Side-chain preferences of a minibinder against a MarR family regulator

A mostly helical surface that mixes aromatic and aliphatic side chains with serines, histidines and charges of both signs poses a double problem: a binder must cover the nonpolar parts without stranding the polar groups between them. The target here, a DNA-binding MarR family transcriptional regulator from Bacillaceae, presented such a site.

Target sequence: MIYRELFKEYHAMHRPYMNMLNELLSKHQLFSSQWGIMRTLKLEGPKNIVEIASIFYIEKPSASNLVRKLAELGYVEAVQGKDKREKIIRLTQQGETVFTEVSETIDAFLSSIVEGISEEDQRTVISALETIRKNLLK

Starting binder, with 71 residues and three helices: SIKEERAYLFEFMVYEEADQAVEKYKGDEEKIAEEFEKLAERARRFYKDLGLPGEPVFLQFLYLRFLESLQ

Predicted starting complex, target first:
Amino acid sequence: MIYRELFKEYHAMHRPYMNMLNELLSKHQLFSSQWGIMRTLKLEGPKNIVEIASIFYIEKPSASNLVRKLAELGYVEAVQGKDKREKIIRLTQQGETVFTEVSETIDAFLSSIVEGISEEDQRTVISALETIRKNLLK
Amino acid sequence: SIKEERAYLFEFMVYEEADQAVEKYKGDEEKIAEEFEKLAERARRFYKDLGLPGEPVFLQFLYLRFLESLQ
């Protein structure tokens, strides 16, 4: 049945997709966890350690360690928030630059793997995946 | 949307942590299984809070990754 072929292809592409994304990140000395933090800071703005830990369902010491490593790379910094006891984490200028470079590299990769698929077909796939997601959520 | 971005980044993070656990505990099946169970439980909580009752495909990827580590 055609739907079995659909999920077979979805499953088969997931691992090579994730492996390639991790390889692209490694060129910038990043693990996916660190990239996740940088992307969250970019898209949602500065956050404290408790918020970062909560978003990713990790322990506060683990979040603190990931942030410390990003700070050692020069990609994030801690600044004093509205409450003097609160430290907020934000991207540095270097972090913004690296975010842009990595994002462009990822976009080029994504573009390359959909080569030969028309925009119309891509829109059809998006709609189908969206419907599947909604069916799982009801 | 924010939820979709968080789900994507969360899965990416957990997949990397699974790879790291396999490398760190290579040759210790019980420790690898323990780490994968922690990752699976974290994923179940994440999908529950996001309004997704456990994404079957992602949990299956964790299970398959675990089986590969036994080889």
């Amino acid at each position: 049945m055609i739907y079995r072929e659909l999920f077979k292809e979805y499953h088969a592409m997931h691992r090579p997709y994730m492996n390639m994304l991790n390889e692209l990140l490694s060129k910038h000395q990043l693990f996916s966890s660190q990239w996740g933090i940088m992307r969250t800071l970019k898209l949602e703005g500065p956050k404290n350690i408790v918020e970062i830990a909560s978003i990713f369902y990790i322990e506060k010491p683990s979040a603190s360690n990931l942030v410390r490593k990003l700070a050692e790379l020069g990609y994030v910094e801690a600044v004093q928030g509205k409450d003097k006891r609160e430290k907020i984490i934000r991207l540095t200028q270097q972090g913004e630059t690296v975010f842009t470079e990595v994002s462009e590299t990822i976009d080029a990769f994504l573009s390359s793997i959909v080569e030969g698929i028309s925009e119309e077909d891509q829109r059809t796939v998006i709609s189908a995946l969206e419907t599947i997601r909604k069916n799982l959520l009801k | 949307s924010i939820k979709e971005e968080r789900a994507y980044l969360f899965e990416f993070m957990v997949y990397e942590e699974a790879d790291q656990a396999v490398e760190k505990y290579k040759g210790d099946e019980e420790k690898i299984a323990e780490e994968f169970e922690k990752l699976a439980e974290r994923a179940r909580r994440f999908y529950k809070d996001l309004g997704l009752p456990g994404e079957p495909v992602f949990l299956q990827f964790l299970y398959l990754r675990f089986l590969e580590s036994l080889q």

All structures and effects reported here were predicted by computation and judged at the binding interface; none was measured. Each binder mutant was made from and compared with the best design so far, the incumbent. The starting design could not be placed reliably on the target.

E16W+F46W+F61N ranked lower than the start and was dropped. It added bulky indoles to helices 1 and 2 and replaced a ring on helix 3 with an amide. The binding mode remained uncertain, leaving no contacts to explain the decline.

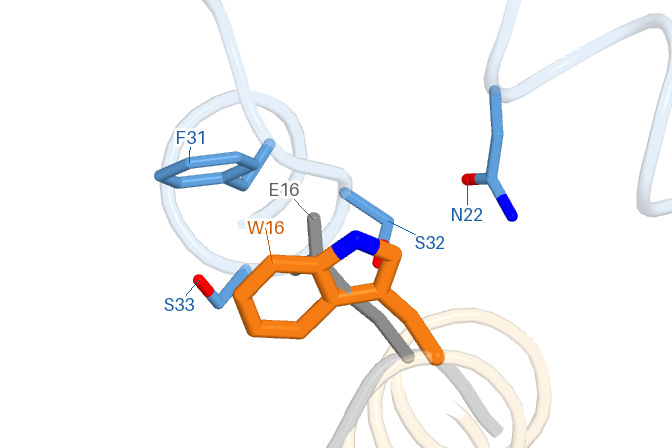
Binder E16W with target N22, F31, S32 and S33, showing the old side chain in gray, the new one in orange and target residues in blue. Each close-up shows one of several predicted models, with close polar atoms joined by dashes; the discussion ignores those that don't recur across predictions.

L9V+E16D+R65L raised predicted affinity and became the incumbent. The binder now adopted a well-defined position. On helix 1, V9 packed against target G36 and F56, while the D16 carboxylate hydrogen-bonded to the backbone and side chains of target S32 and S33. On helix 3, L65 only grazed target R15.

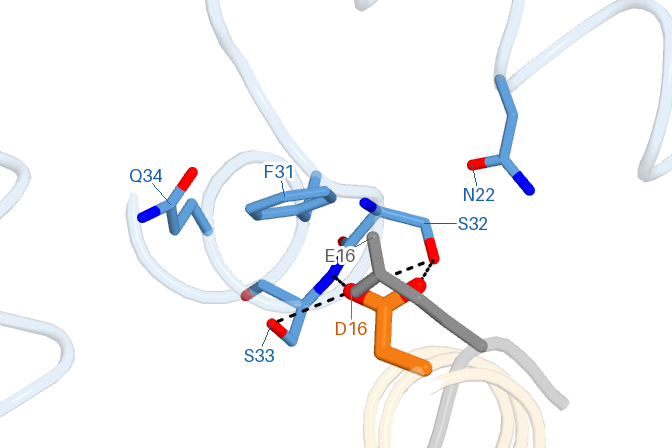
Binder E16D with target N22 and F31 through Q34.

The partial reversion V9L+D16E was predicted to be harmful and was discarded. The defined binding mode vanished, so R65L alone was not enough to sustain it. Each restored side chain was one carbon longer, suggesting limited room at target G36, at the target serines, or at both.

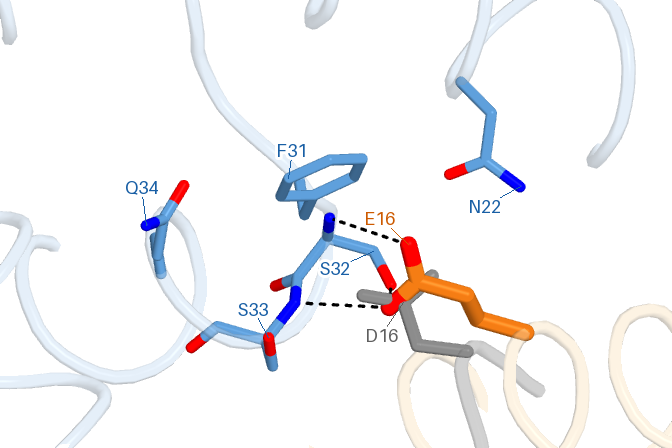
Binder D16E with target N22 and F31 through Q34.

With R6K+F61L, predicted affinity fell sharply, and the incumbent stayed. Binder R6, on helix 1, had formed a salt bridge with target E44 and lain against target I55 and F56; binder F61 had rested on target H14. Although charge and hydrophobic character were conserved, the mutant had no reliable placement, and neither mutation could be singled out.

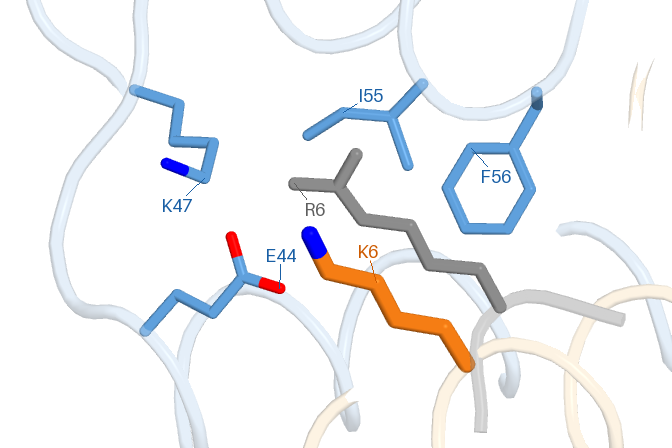
Binder R6K with target E44, K47, I55 and F56.

Y15H+D16S+D19H, all on helix 1, ranked lower and was rejected. Binder Y15 had packed against target M18 and hydrogen-bonded to target N19, while binder D19 had only brushed target N22. The mutant's position was uncertain. Losing the carboxylate that held the target serines was a plausible cause, though not one tested alone.

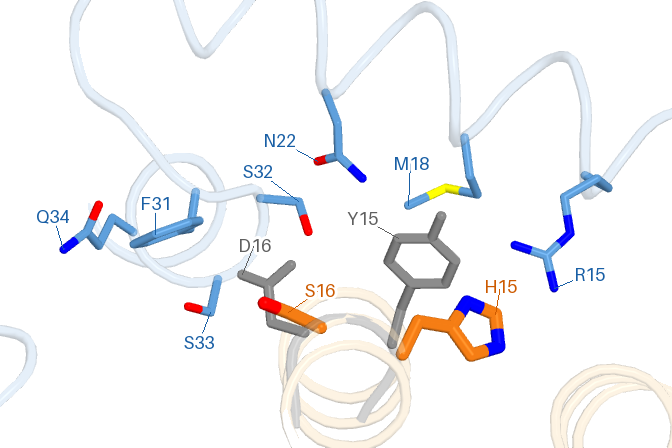
Binder D16S and Y15H, laid onto the earlier design's pose, with target R15, M18, N22, S32 and S33.

F12L, on helix 1, was expected to enhance affinity and was carried forward. The phenylalanine had contacted target M18, L21, S32 and W35. Leucine kept only M18 and S32, and its backbone hydrogen-bonded to that serine. The smaller side chain may have let the helix sit more comfortably despite its shorter reach.

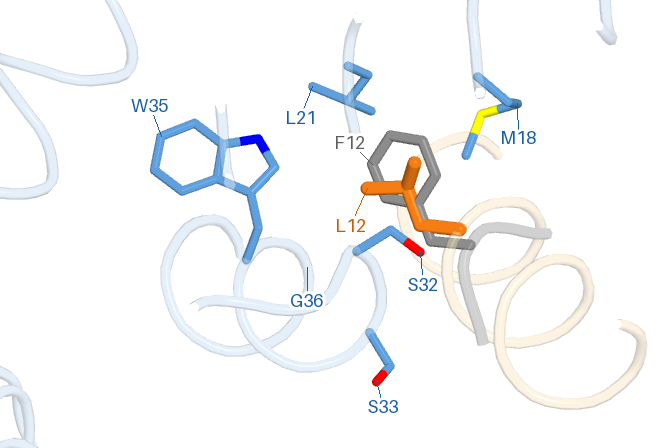
Binder F12L with target M18, L21, S32 and W35.

Y8I+V9Q+Y15W left predicted affinity about the same and was not adopted. Binder I8 lost most of the tyrosine's contact with target R39, which binder Q9 now reached while still covering target G36 and F56. Binder W15 extended from target M18 to Y17. Elsewhere, binder M13 gained target L66 and binder R6 lost target F56. Gains and losses may have cancelled.

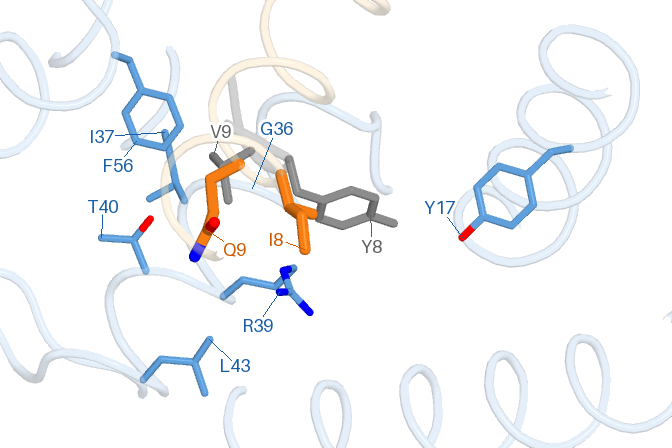
Binder V9Q and Y8I with target Y17, G36, R39 and F56.

On helix 3, V57L+Q60D+F61L was predicted to be helpful and became the incumbent. The longer L57 reached target F7 as well as Y10, D60 gave up the glutamine's hydrogen bond to target H11, and L61 stayed against target H14. Added nonpolar contact may have outweighed the lost bond. Tolerance of F61L here also cast suspicion on R6K in the earlier pair.

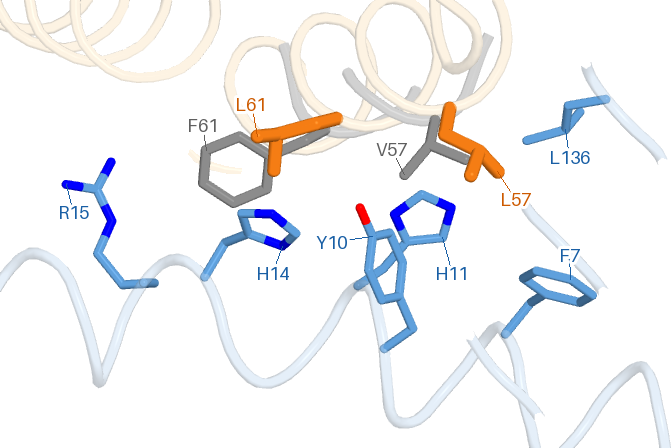
Binder V57L and F61L with target F7, Y10, H11 and H14.

E5A was expected to reduce affinity, so the glutamate was kept. From helix 1 it had formed a salt bridge with target R39 and leaned on target L43, whereas alanine scarcely reached either. This lone mutation argued for a long, acidic side chain here.

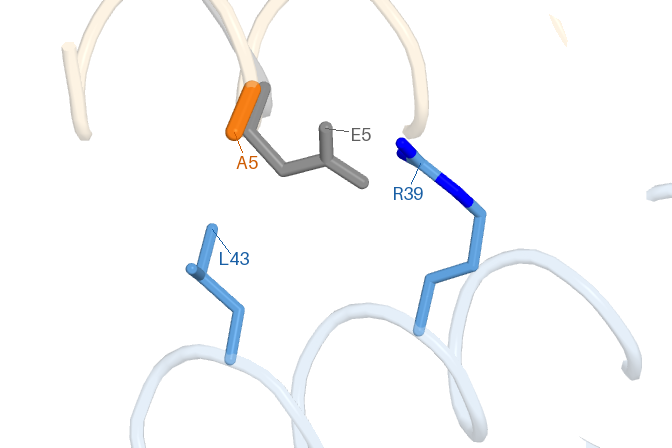
Binder E5A with target R39 and L43.

With V9T+L12Q+L61F, predicted affinity fell, and the mutant was set aside. Binder T9 added a hydrogen bond to the backbone of target G36, binder Q12 kept the leucine's partners, and binder F61 spread over target Y10, H11 and H14. However, binder Y8 and Y15 lost their hydrogen bonds to target Y17 and R15, respectively. These losses, or the cost of burying polar groups at positions 9 and 12, may have exceeded the gains.

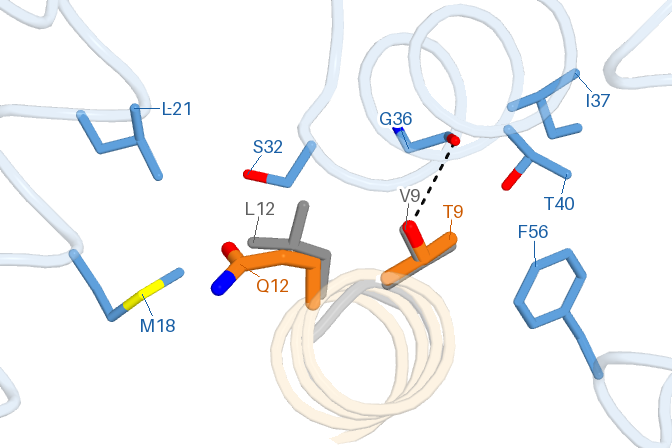
Binder L12Q and V9T with target M18, S32, G36 and F56.

Y15F+L50N ranked higher and took over as incumbent. Without its hydroxyl, binder residue 15 no longer hydrogen-bonded to target R15 and lay against target H14 and M18. Binder L65 also gained target H14, while N50 on helix 2 made glancing contact with target Y57. Better packing around the histidine was a possible explanation, but the mutations were not separated.

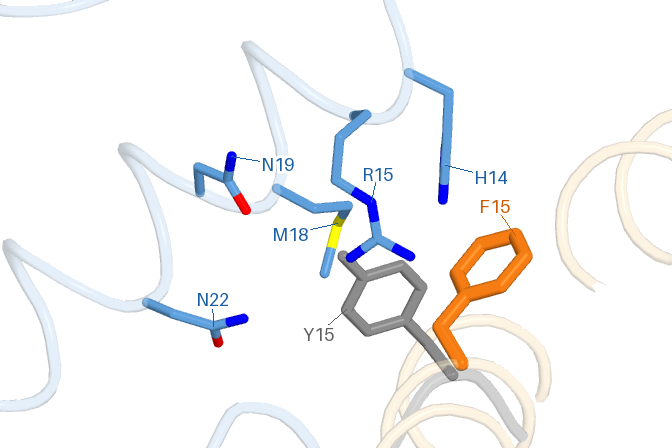
Binder Y15F with target H14, R15 and M18.

M13A+P53L was predicted to be very harmful and was dropped. On helix 1, alanine kept target S33 and F56 but lost the methionine's reach to target I37 and I58. In the binder loop, leucine kept target L137 but lost R133. New contacts by binder V9, F10 and L12 did not compensate. A cavity at position 13 or a loop loosened by losing proline could each have contributed.

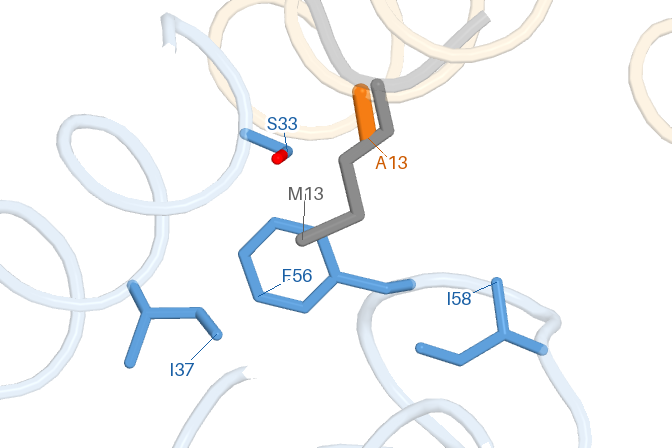
Binder M13A with target S33, I37, F56 and I58.

Q20K was predicted to be harmless but brought no gain, and the incumbent stood. Neither side chain at this helix 1 position made lasting contact with the target, which probably explained the indifference to charge.

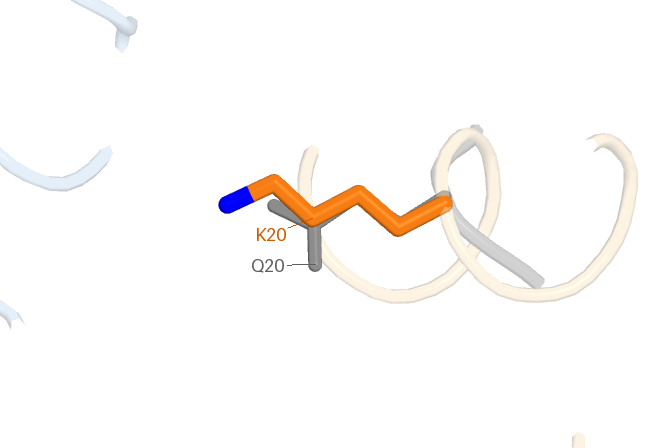
Binder Q20K, with no target residue near enough to be drawn.

R6N ranked far lower and was rejected. Asparagine still touched target I55 and F56, but the salt bridge to target E44 was gone. That pairing appeared to be worth much more than any relief of repulsion from nearby target K47. Together with the earlier lysine mutant, this suggested that arginine's reach or guanidinium shape mattered alongside its charge.

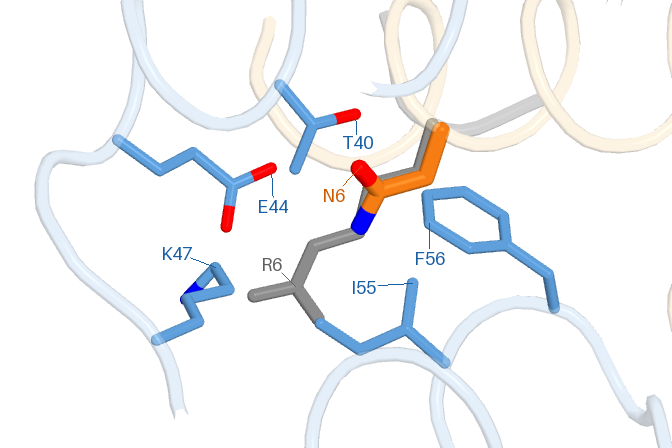
Binder R6N with target E44, K47, I55 and F56.

I2R ranked about level with the incumbent and was not kept. Near the start of helix 1, arginine preserved the isoleucine's contact with target E44 and added a salt bridge to it. That carboxylate already paired with binder R6, so another partner may have had little to offer.

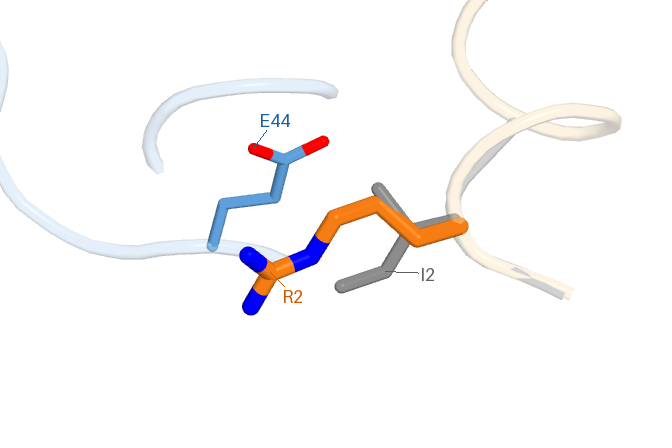
Binder I2R with target E44.

L12G+D19E+D60T was expected to reduce affinity greatly and was discarded. Binder L12 had rested against target M18 and S32, binder D19 had formed a salt bridge with target R15, and binder D60 had only skimmed target H11. The mutant had no dependable binding mode. Glycine may have emptied a packed site and weakened helix 1, although the other mutations could have shared the blame.

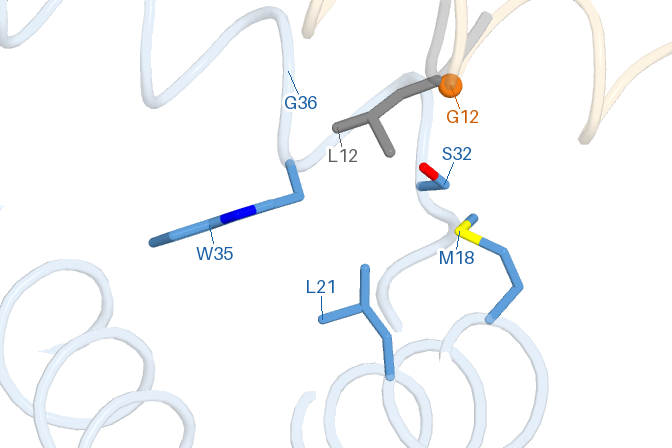
Binder L12G with target M18, L21, S32, W35 and G36.

With M13I, predicted affinity rose, and the mutation was retained. Isoleucine held target S33 and F56 while giving up I37 and I58, and binder D16 gained a hydrogen bond to the backbone of target S32. Alanine had shed the same partners, so their loss alone was unlikely to explain the fall with M13A+P53L. A compact, branched side chain may have filled the nearby space while letting helix 1 settle against the serines.

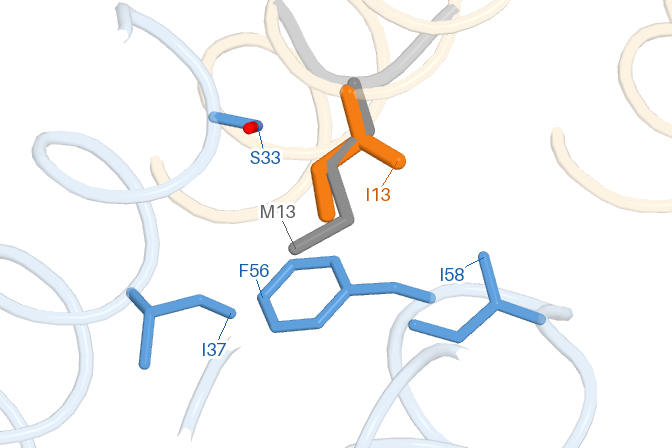
Binder M13I with target S33, I37, F56 and I58.

This mutant was the best design overall, ranking far higher than the start and having a confidently predicted interface. It carried L9V+F12L+M13I+Y15F+E16D+L50N+V57L+Q60D+F61L+R65L.

Final binder: SIKEERAYVFELIVFDEADQAVEKYKGDEEKIAEEFEKLAERARRFYKDNGLPGEPLFLDLLYLLFLESLQ

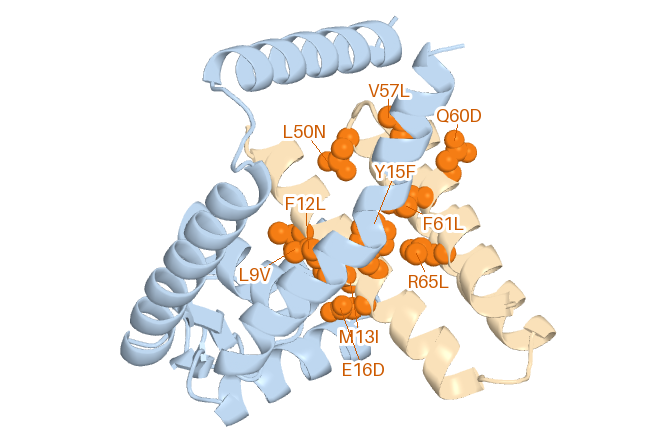
The final complex, with the target in pale blue, the binder in pale orange and side chains that differ from the start as orange spheres.

The predictions favored an interface carried by binder helix 1, with arginine at position 6 for target E44, glutamate at 5 for target R39, and a short carboxylate at 16 for target S32 and S33. Between these, they favored compact nonpolar side chains at 9, 12 and 13 against target M18, G36 and F56, and phenylalanine at 15. Leucines at 57, 61 and 65 covered target F7 and H14, while helix 2 met target Y57 and binder P53 met the target's C-terminal end. Of these preferences, only those at 5, 6, 12 and 13 were tested singly. The predictions disfavored removing the salt bridges at 5 and 6 and, on the weaker evidence of combined mutations, lengthening 9 and 16 together, stripping the side chains at 12 or 13, or replacing P53.